# Side-chain preferences of a minibinder against a phasin

The target is a phasin protein from the Rhizobium/Agrobacterium group, and the sequence used may represent a single domain.

Target sequence: MTEFQDIRIVELSEGESGAAEGPLTTMVLQLSADTPAAWSDAFNETWKGRASVMRRAATACGGTITSACMPYELQSQITEMNKIIAETNAFYRHSVEQAAARQDLELKHLKATLKYD

Its binding site combines loops with an adjoining helix and is occupied by a helical minibinder of 92 residues.

Starting binder sequence: SSEEEEKKEFEEYKEEGLEILLEELGNGEDAKLLHEWLFSMAEDFQEKTGVSYKQLTIWAKKAIKDIIKKTKKLSKEEKKELAEDVKEQMNQ

Folding the sequences together gives this model.
Amino acid sequence: MTEFQDIRIVELSEGESGAAEGPLTTMVLQLSADTPAAWSDAFNETWKGRASVMRRAATACGGTITSACMPYELQSQITEMNKIIAETNAFYRHSVEQAAARQDLELKHLKATLKYD
Amino acid sequence: SSEEEEKKEFEEYKEEGLEILLEELGNGEDAKLLHEWLFSMAEDFQEKTGVSYKQLTIWAKKAIKDIIKKTKKLSKEEKKELAEDVKEQMNQ
Repeated sequence: MTEFQDIRIVELSEGESGAAEGPLTTMVLQLSADTPAAWSDAFNETWKGRASVMRRAATACGGTITSACMPYELQSQITEMNKIIAETNAFYRHSVEQAAARQDLELKHLKATLKYD
Repeated sequence: SSEEEEKKEFEEYKEEGLEILLEELGNGEDAKLLHEWLFSMAEDFQEKTGVSYKQLTIWAKKAIKDIIKKTKKLSKEEKKELAEDVKEQMNQ
């Protein structure tokens, strides 16, 4: 089964969060599944490109999103992350569906060329 | 008590922060919007978590500095996008 399931934020990882970086605190958000590399790349590119004076750098990798922020900023960041996660899910799902369709077509063409005698 | 003194200091900085934003940004509407956004988030966080007002003031001061630095680097179009984003977040 290669069907993509939408990724979502599940919880703040207490064990991985809390390290101080000056006035900022490292916040690690657990995702519902490991992110495919293309999904992470799309999320990270979109997050980096969106202008905001209060948006902190964030990185999606594997099963987490990591950001150093002031703790009171985290809820606002999660709200914005959810919008971009939804866009990334839609983009990635479409990409997987297109790749599957191309593979199916390629197999059909191969099948048409085979000889069994 | 120490908490009452720290809360008073926070409230005084909240007032000073508005003056700083008004002076530095050159756009009163943007300054007021960012100020309301920042301090409503901070106050909500303090109410829910009980974090000290001393710590909250430290964070607010850093946030004001960061906002000014980032806003001065934005294009006119990027500033419009920021104002729309902040208004949207405050309506949620």

On the target, the site takes in Pro23, the loop from Ala51 to Arg56, and Met70, which leads into a helix bearing Pro71, Tyr72, Ser76, Glu80 and Lys83. All structures and effects on binding described here are inferred by computation, not observed in experiments. Each variant is compared with its parent, the best design up to that point, and every substitution is in the binder.

## 1. Position 41

Changing methionine 41 to tyrosine makes predicted affinity fall sharply. Met41, in the binder's second helix, rests against target Tyr72, whereas the variant cannot be placed reliably. A rigid ring may not fit where a flexible chain does.

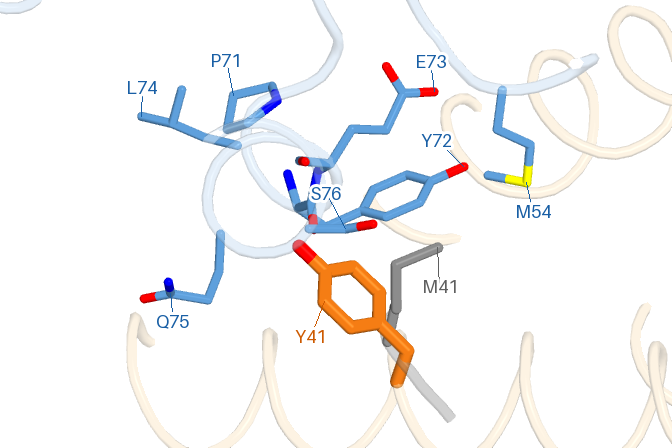
Methionine 41 (old side chain, gray) to tyrosine (new, orange), overlaid on the parent's pose, with target residues including Met54, Tyr72 and Ser76 in blue. Throughout, dashed lines are the polar contacts of just the one model drawn; a bond that most other predictions lack is treated as absent in the text.

## 2. Position 59

With tryptophan 59 changed to phenylalanine, the design is predicted to bind far worse. Trp59, in the third helix, lies across target Met70, Pro71 and Tyr72 and hydrogen-bonds to the backbone of target Pro23. The variant yields no dependable complex, perhaps because a single ring covers too little of this largely nonpolar patch.

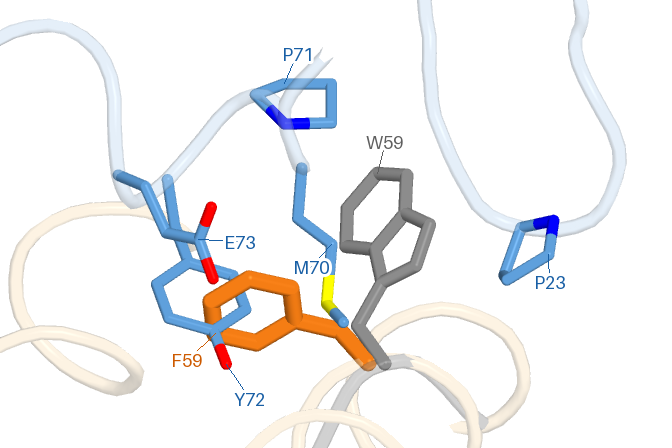
Tryptophan 59 to phenylalanine, overlaid on the parent's pose, near target Pro23 and Met70 to Glu73.

## 3. Position 59

The substitution of tryptophan 59 to leucine lowers predicted affinity greatly, and the binding mode becomes uncertain. Leucine is hydrophobic but probably too small to span target Met70, Pro71 and Tyr72 as the indole does.

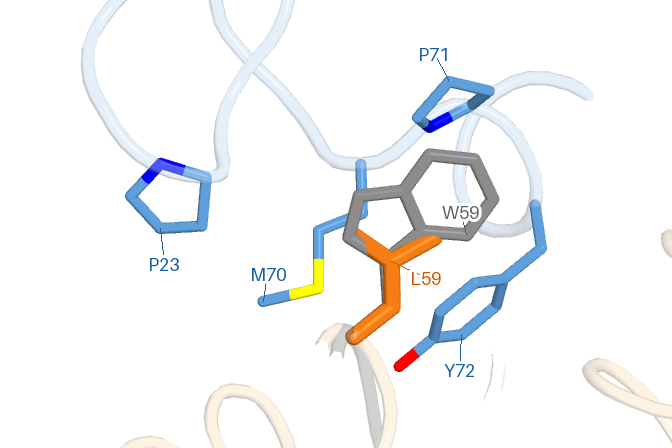
Tryptophan 59 to leucine, overlaid on the parent's pose, near target Pro23, Met70, Pro71 and Tyr72.

## 4. Position 82

Changing leucine 82 to valine gives a variant predicted to bind better. Both side chains meet target Val53 from the fourth helix, while binder Lys70 loses its hydrogen bond to that residue's backbone. These contacts do not explain the gain, though a shorter chain may sit more easily against the loop. Val82 is carried forward.

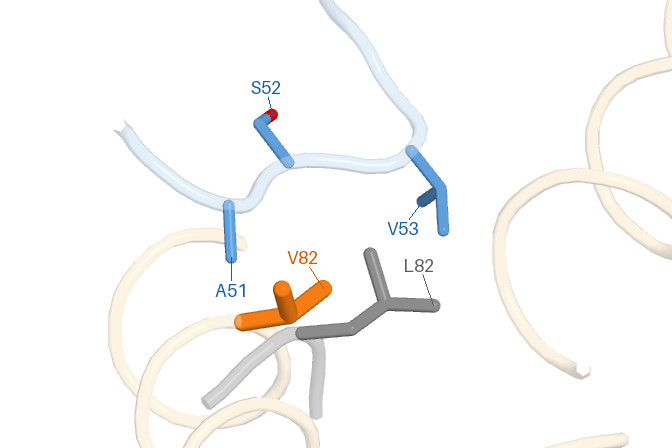
Leucine 82 to valine, beside target Ala51, Ser52 and Val53.

## 5. Positions 45 and 71

When phenylalanine 45 to leucine is combined with threonine 71 to valine, predicted affinity falls steeply. In the parent, Phe45 presses against target Pro71 and Tyr72, and Thr71 only grazes target Val53. The variant has no trustworthy placement, and this comparison alone cannot separate the two effects.

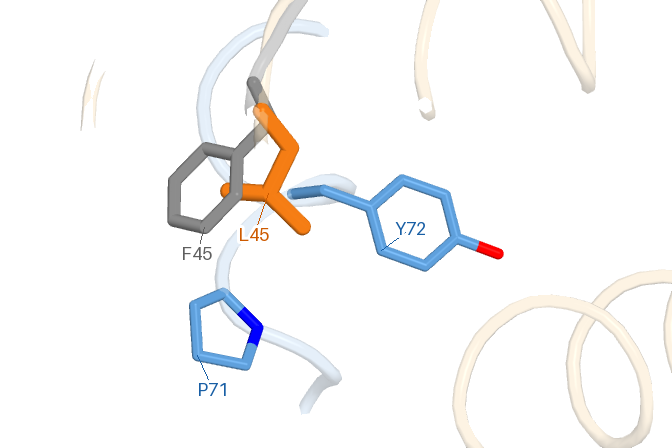
Phenylalanine 45 to leucine, overlaid on the parent's pose, with target Pro71 and Tyr72.

## 6. Position 71

Alone, threonine 71 to valine leaves predicted affinity about the same. Replacing the hydroxyl with a methyl brings fuller contact with target Val53 but no evident benefit, so Thr71 stays. By inference, the preceding loss stems mainly from replacing Phe45.

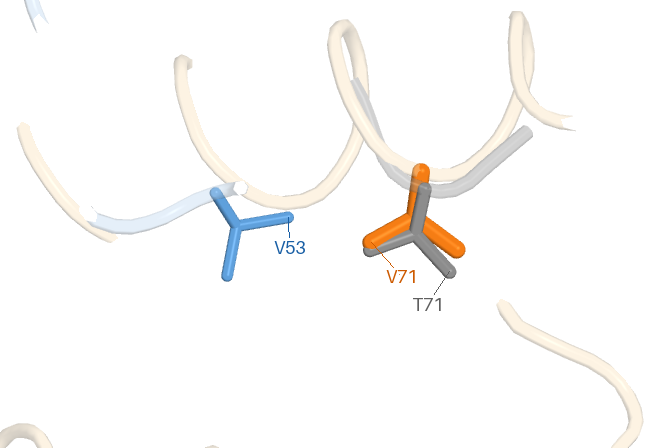
Threonine 71 to valine, beside target Val53.

## 7. Position 37

The variant with tryptophan 37 changed to phenylalanine is predicted to bind much worse. Trp37, in the second helix, leans on target Met54, but the variant's modelled complex is too uncertain to show what Phe37 does. The contacts leave the loss in this parent unexplained.

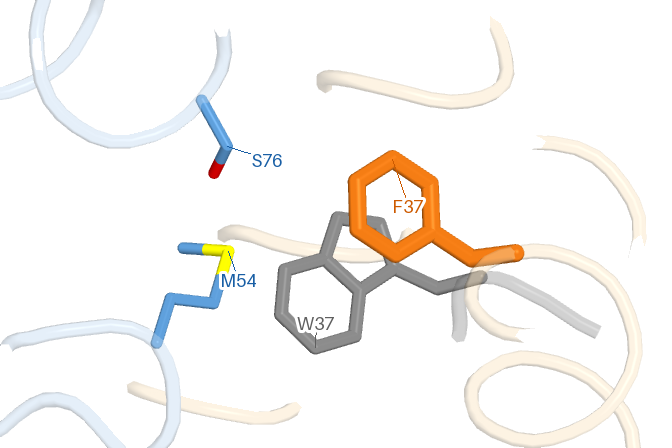
Tryptophan 37 to phenylalanine, overlaid on the parent's pose, with target Met54 and Ser76.

## 8. Position 59

Changing tryptophan 59 to valine causes a large fall in predicted affinity. The parent's indole covers target Pro23, Met70, Pro71 and Tyr72, while the variant finds no convincing orientation. As with phenylalanine and leucine, lost surface area is the likely cause.

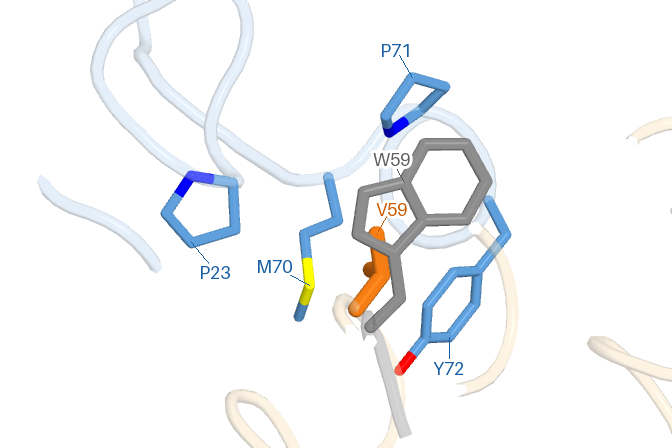
Tryptophan 59 to valine, overlaid on the parent's pose, near target Pro23, Met70, Pro71 and Tyr72.

## 9. Position 78

On changing glutamate 78 to aspartate, predicted affinity falls markedly. Glu78, in the fourth helix, lies against target Ala51; the contacts of Asp78 cannot be assigned with confidence. Since the charge is unchanged, the shorter reach may be responsible.

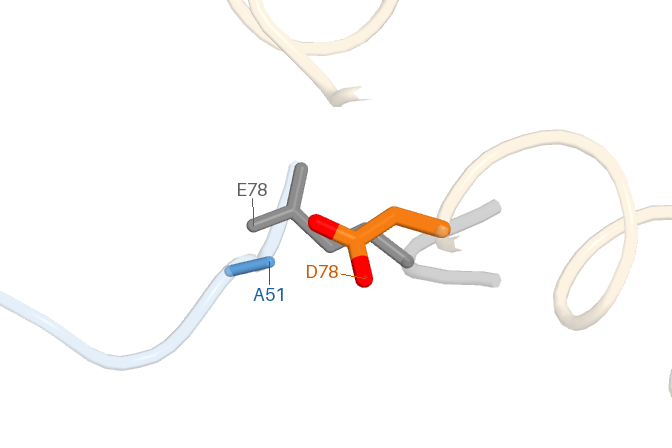
Glutamate 78 to aspartate, overlaid on the parent's pose, beside target Ala51.

## 10. Position 78

Glutamate 78 to valine produces a design predicted to bind far worse, with no reliable arrangement on the target. Although target Ala51 is nonpolar, a short, branched hydrophobic residue seems a poor replacement for a longer, polar-tipped one.

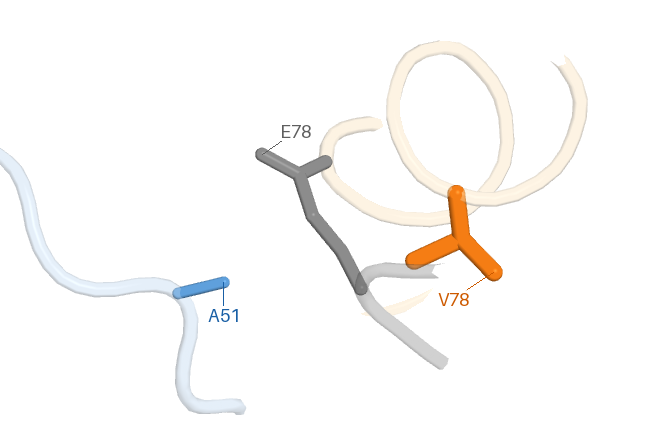
Glutamate 78 to valine, overlaid on the parent's pose, beside target Ala51.

## 11. Position 34

With leucine 34 changed to tyrosine, predicted affinity rises. Leu34, in the second helix, scarcely reaches target Val53, whereas Tyr34 settles against it. The longer aromatic side chain plausibly buries more of this hydrophobic loop residue. The variant becomes the parent.

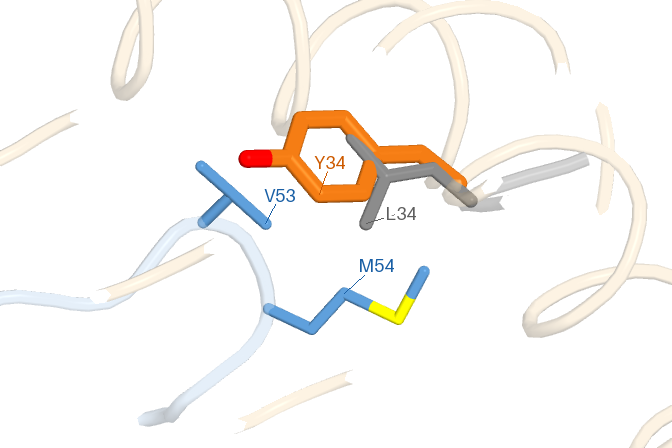
Leucine 34 to tyrosine, with target Val53 and Met54.

## 12. Position 38

Changing leucine 38 to lysine lowers predicted affinity severely. Leu38 sits against target Tyr72; Lys38 instead forms a salt bridge with target Glu73 and approaches the positive charge of target Arg56. The binder shifts: its Tyr34 moves from target Val53 to Met54, its Met41 gains contact with target Glu73 and Ser76, and its Trp59 loses the hydrogen bond to target Pro23. The new ion pair apparently cannot offset the lost packing and nearby repulsion.

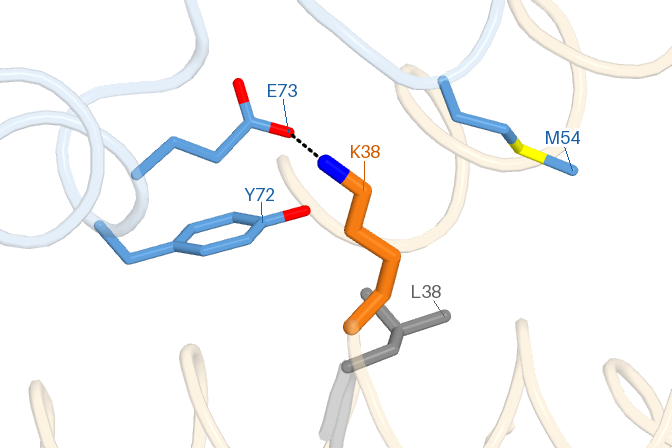
Leucine 38 to lysine, with target Met54, Tyr72 and Glu73.

## 13. Position 45

After the substitution of phenylalanine 45 to serine, the design is predicted to bind much worse and cannot be positioned with certainty. A small polar residue probably leaves target Pro71 and Tyr72 uncovered, whereas an aromatic face suits both rings.

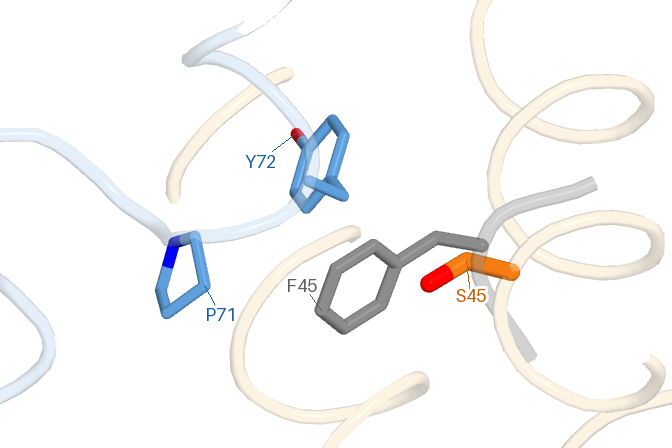
Phenylalanine 45 to serine, overlaid on the parent's pose, with target Pro71 and Tyr72.

## 14. Position 42

Alanine 42 to leucine raises predicted affinity. In this parent Ala42 only brushes target Tyr72, while Leu42 packs against it, presumably filling spare room beside the ring. Binder Trp59 loses its hydrogen bond to target Pro23, suggesting that its value lies chiefly in packing. Leu42 is retained.

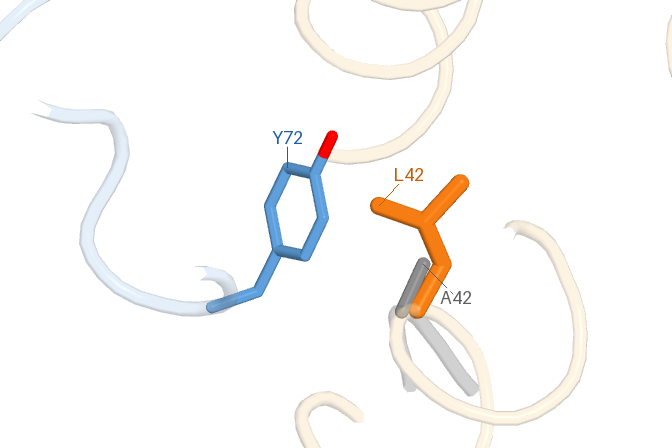
Alanine 42 to leucine, beside target Tyr72.

## 15. Positions 37 and 78

The variant combining tryptophan 37 to phenylalanine with glutamate 78 to glutamine is predicted to bind better. Phe37 keeps the contact with target Met54, and Gln78 that with target Ala51. Binder Tyr34 now reaches Met54 as binder Met41 leaves it, and binder Asp85 gains a salt bridge with target Arg55, though close to the like-charged target Glu80.

Neither substitution can be credited alone. Phe37 is strongly unfavorable in variant 7, so its effect seems to depend on context, which now includes Tyr34, Leu42 and Gln78. Both substitutions are kept.

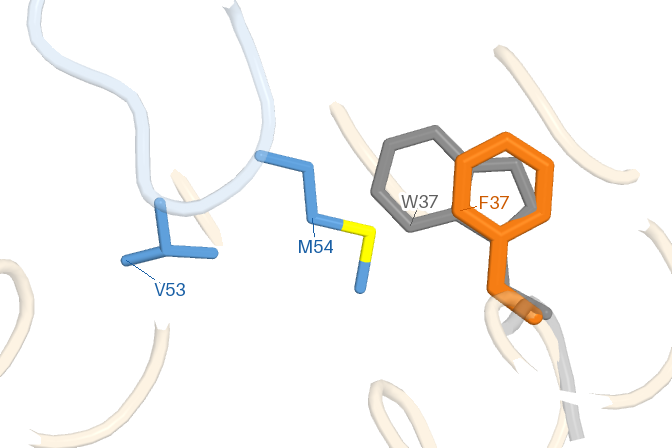
Tryptophan 37 to phenylalanine, with target Val53 and Met54.

## 16. Position 88

When glutamate 88 is changed to lysine, predicted affinity holds roughly steady. Glu88 forms a salt bridge with target Lys83 in the starting design but hardly meets it in this parent, and Lys88 makes no lasting contact. The position appears peripheral, and Glu88 stays.

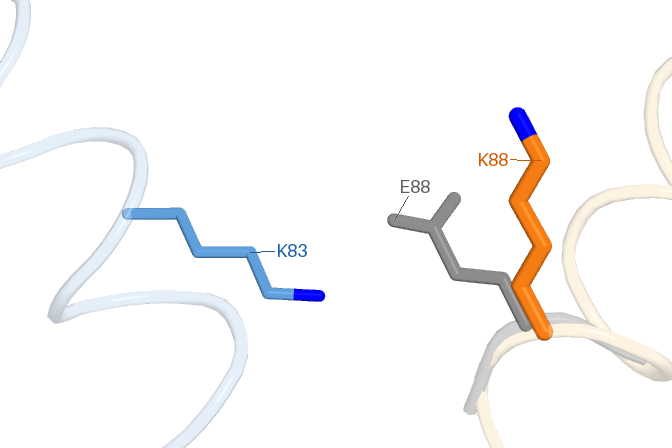
Glutamate 88 to lysine, near target Lys83.

## 17. Position 63

Changing alanine 63 to methionine makes predicted affinity fall. Ala63, in the third helix, lightly touches target Met70 and Tyr72; Met63 extends against target Met54, Met70 and Glu73, while binder Gln92 loses a hydrogen bond to target Lys83. The added bulk may disturb the seating of the wider interface, and the substitution is not kept.

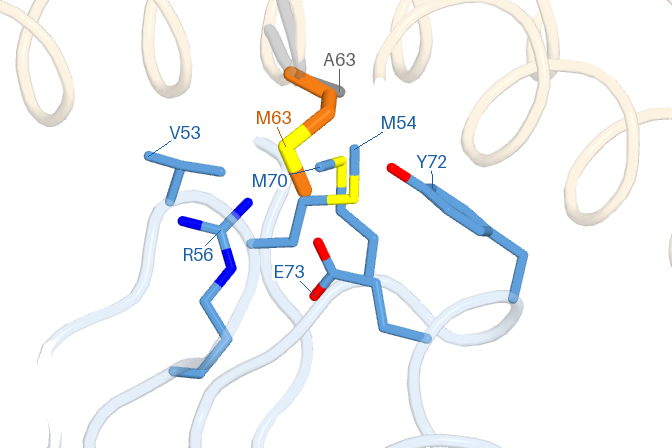
Alanine 63 to methionine, among target residues including Met54, Met70, Tyr72 and Glu73.

## The resulting design and the target's preferences

The best design overall is variant 15, which carries Tyr34, Phe37, Leu42, Gln78 and Val82. It is predicted to bind far better than the starting design, and its interface is modelled with confidence.

Final binder sequence: SSEEEEKKEFEEYKEEGLEILLEELGNGEDAKLYHEFLFSMLEDFQEKTGVSYKQLTIWAKKAIKDIIKKTKKLSKEQKKEVAEDVKEQMNQ

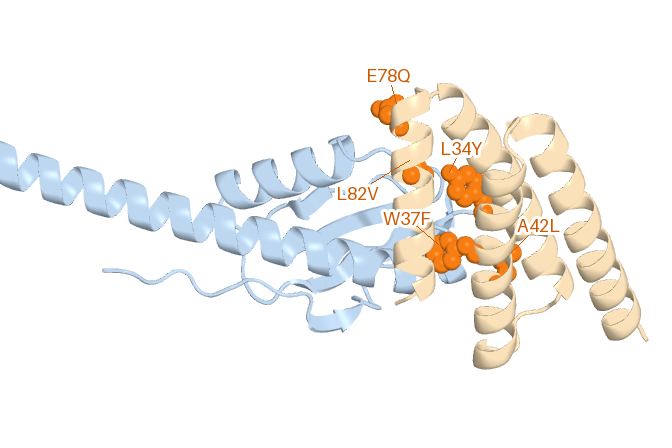
The final complex, with the target pale blue, the binder pale orange and side chains that differ from the start as orange spheres.

The predictions favor close hydrophobic packing on two neighboring patches. Around target Met70, Pro71 and Tyr72, they call for binder Trp59, an aromatic ring at 45, leucines at 38 and 42, and a flexible methionine at 41. Along the target loop from Ala51 to Met54, they favor binder Tyr34 and a compact Val82, supported by Ile67, with an aromatic residue at 37 and a side chain as long as glutamate or glutamine at 78. Phe37 is supported only alongside the other retained substitutions. Polar contacts complete the modelled interface: binder Asp66 and Asp85 pair with target Arg56 and Arg55, respectively, binder Lys70 hydrogen-bonds to the Arg55 backbone, and binder Gln92 to target Glu80 and Lys83.

In the binder, the predictions disfavor smaller residues at 45, 59 and 78, lysine at 38, tyrosine at 41 and the bulk of methionine at 63. They are largely indifferent to valine at 71 and to charge reversal at 88.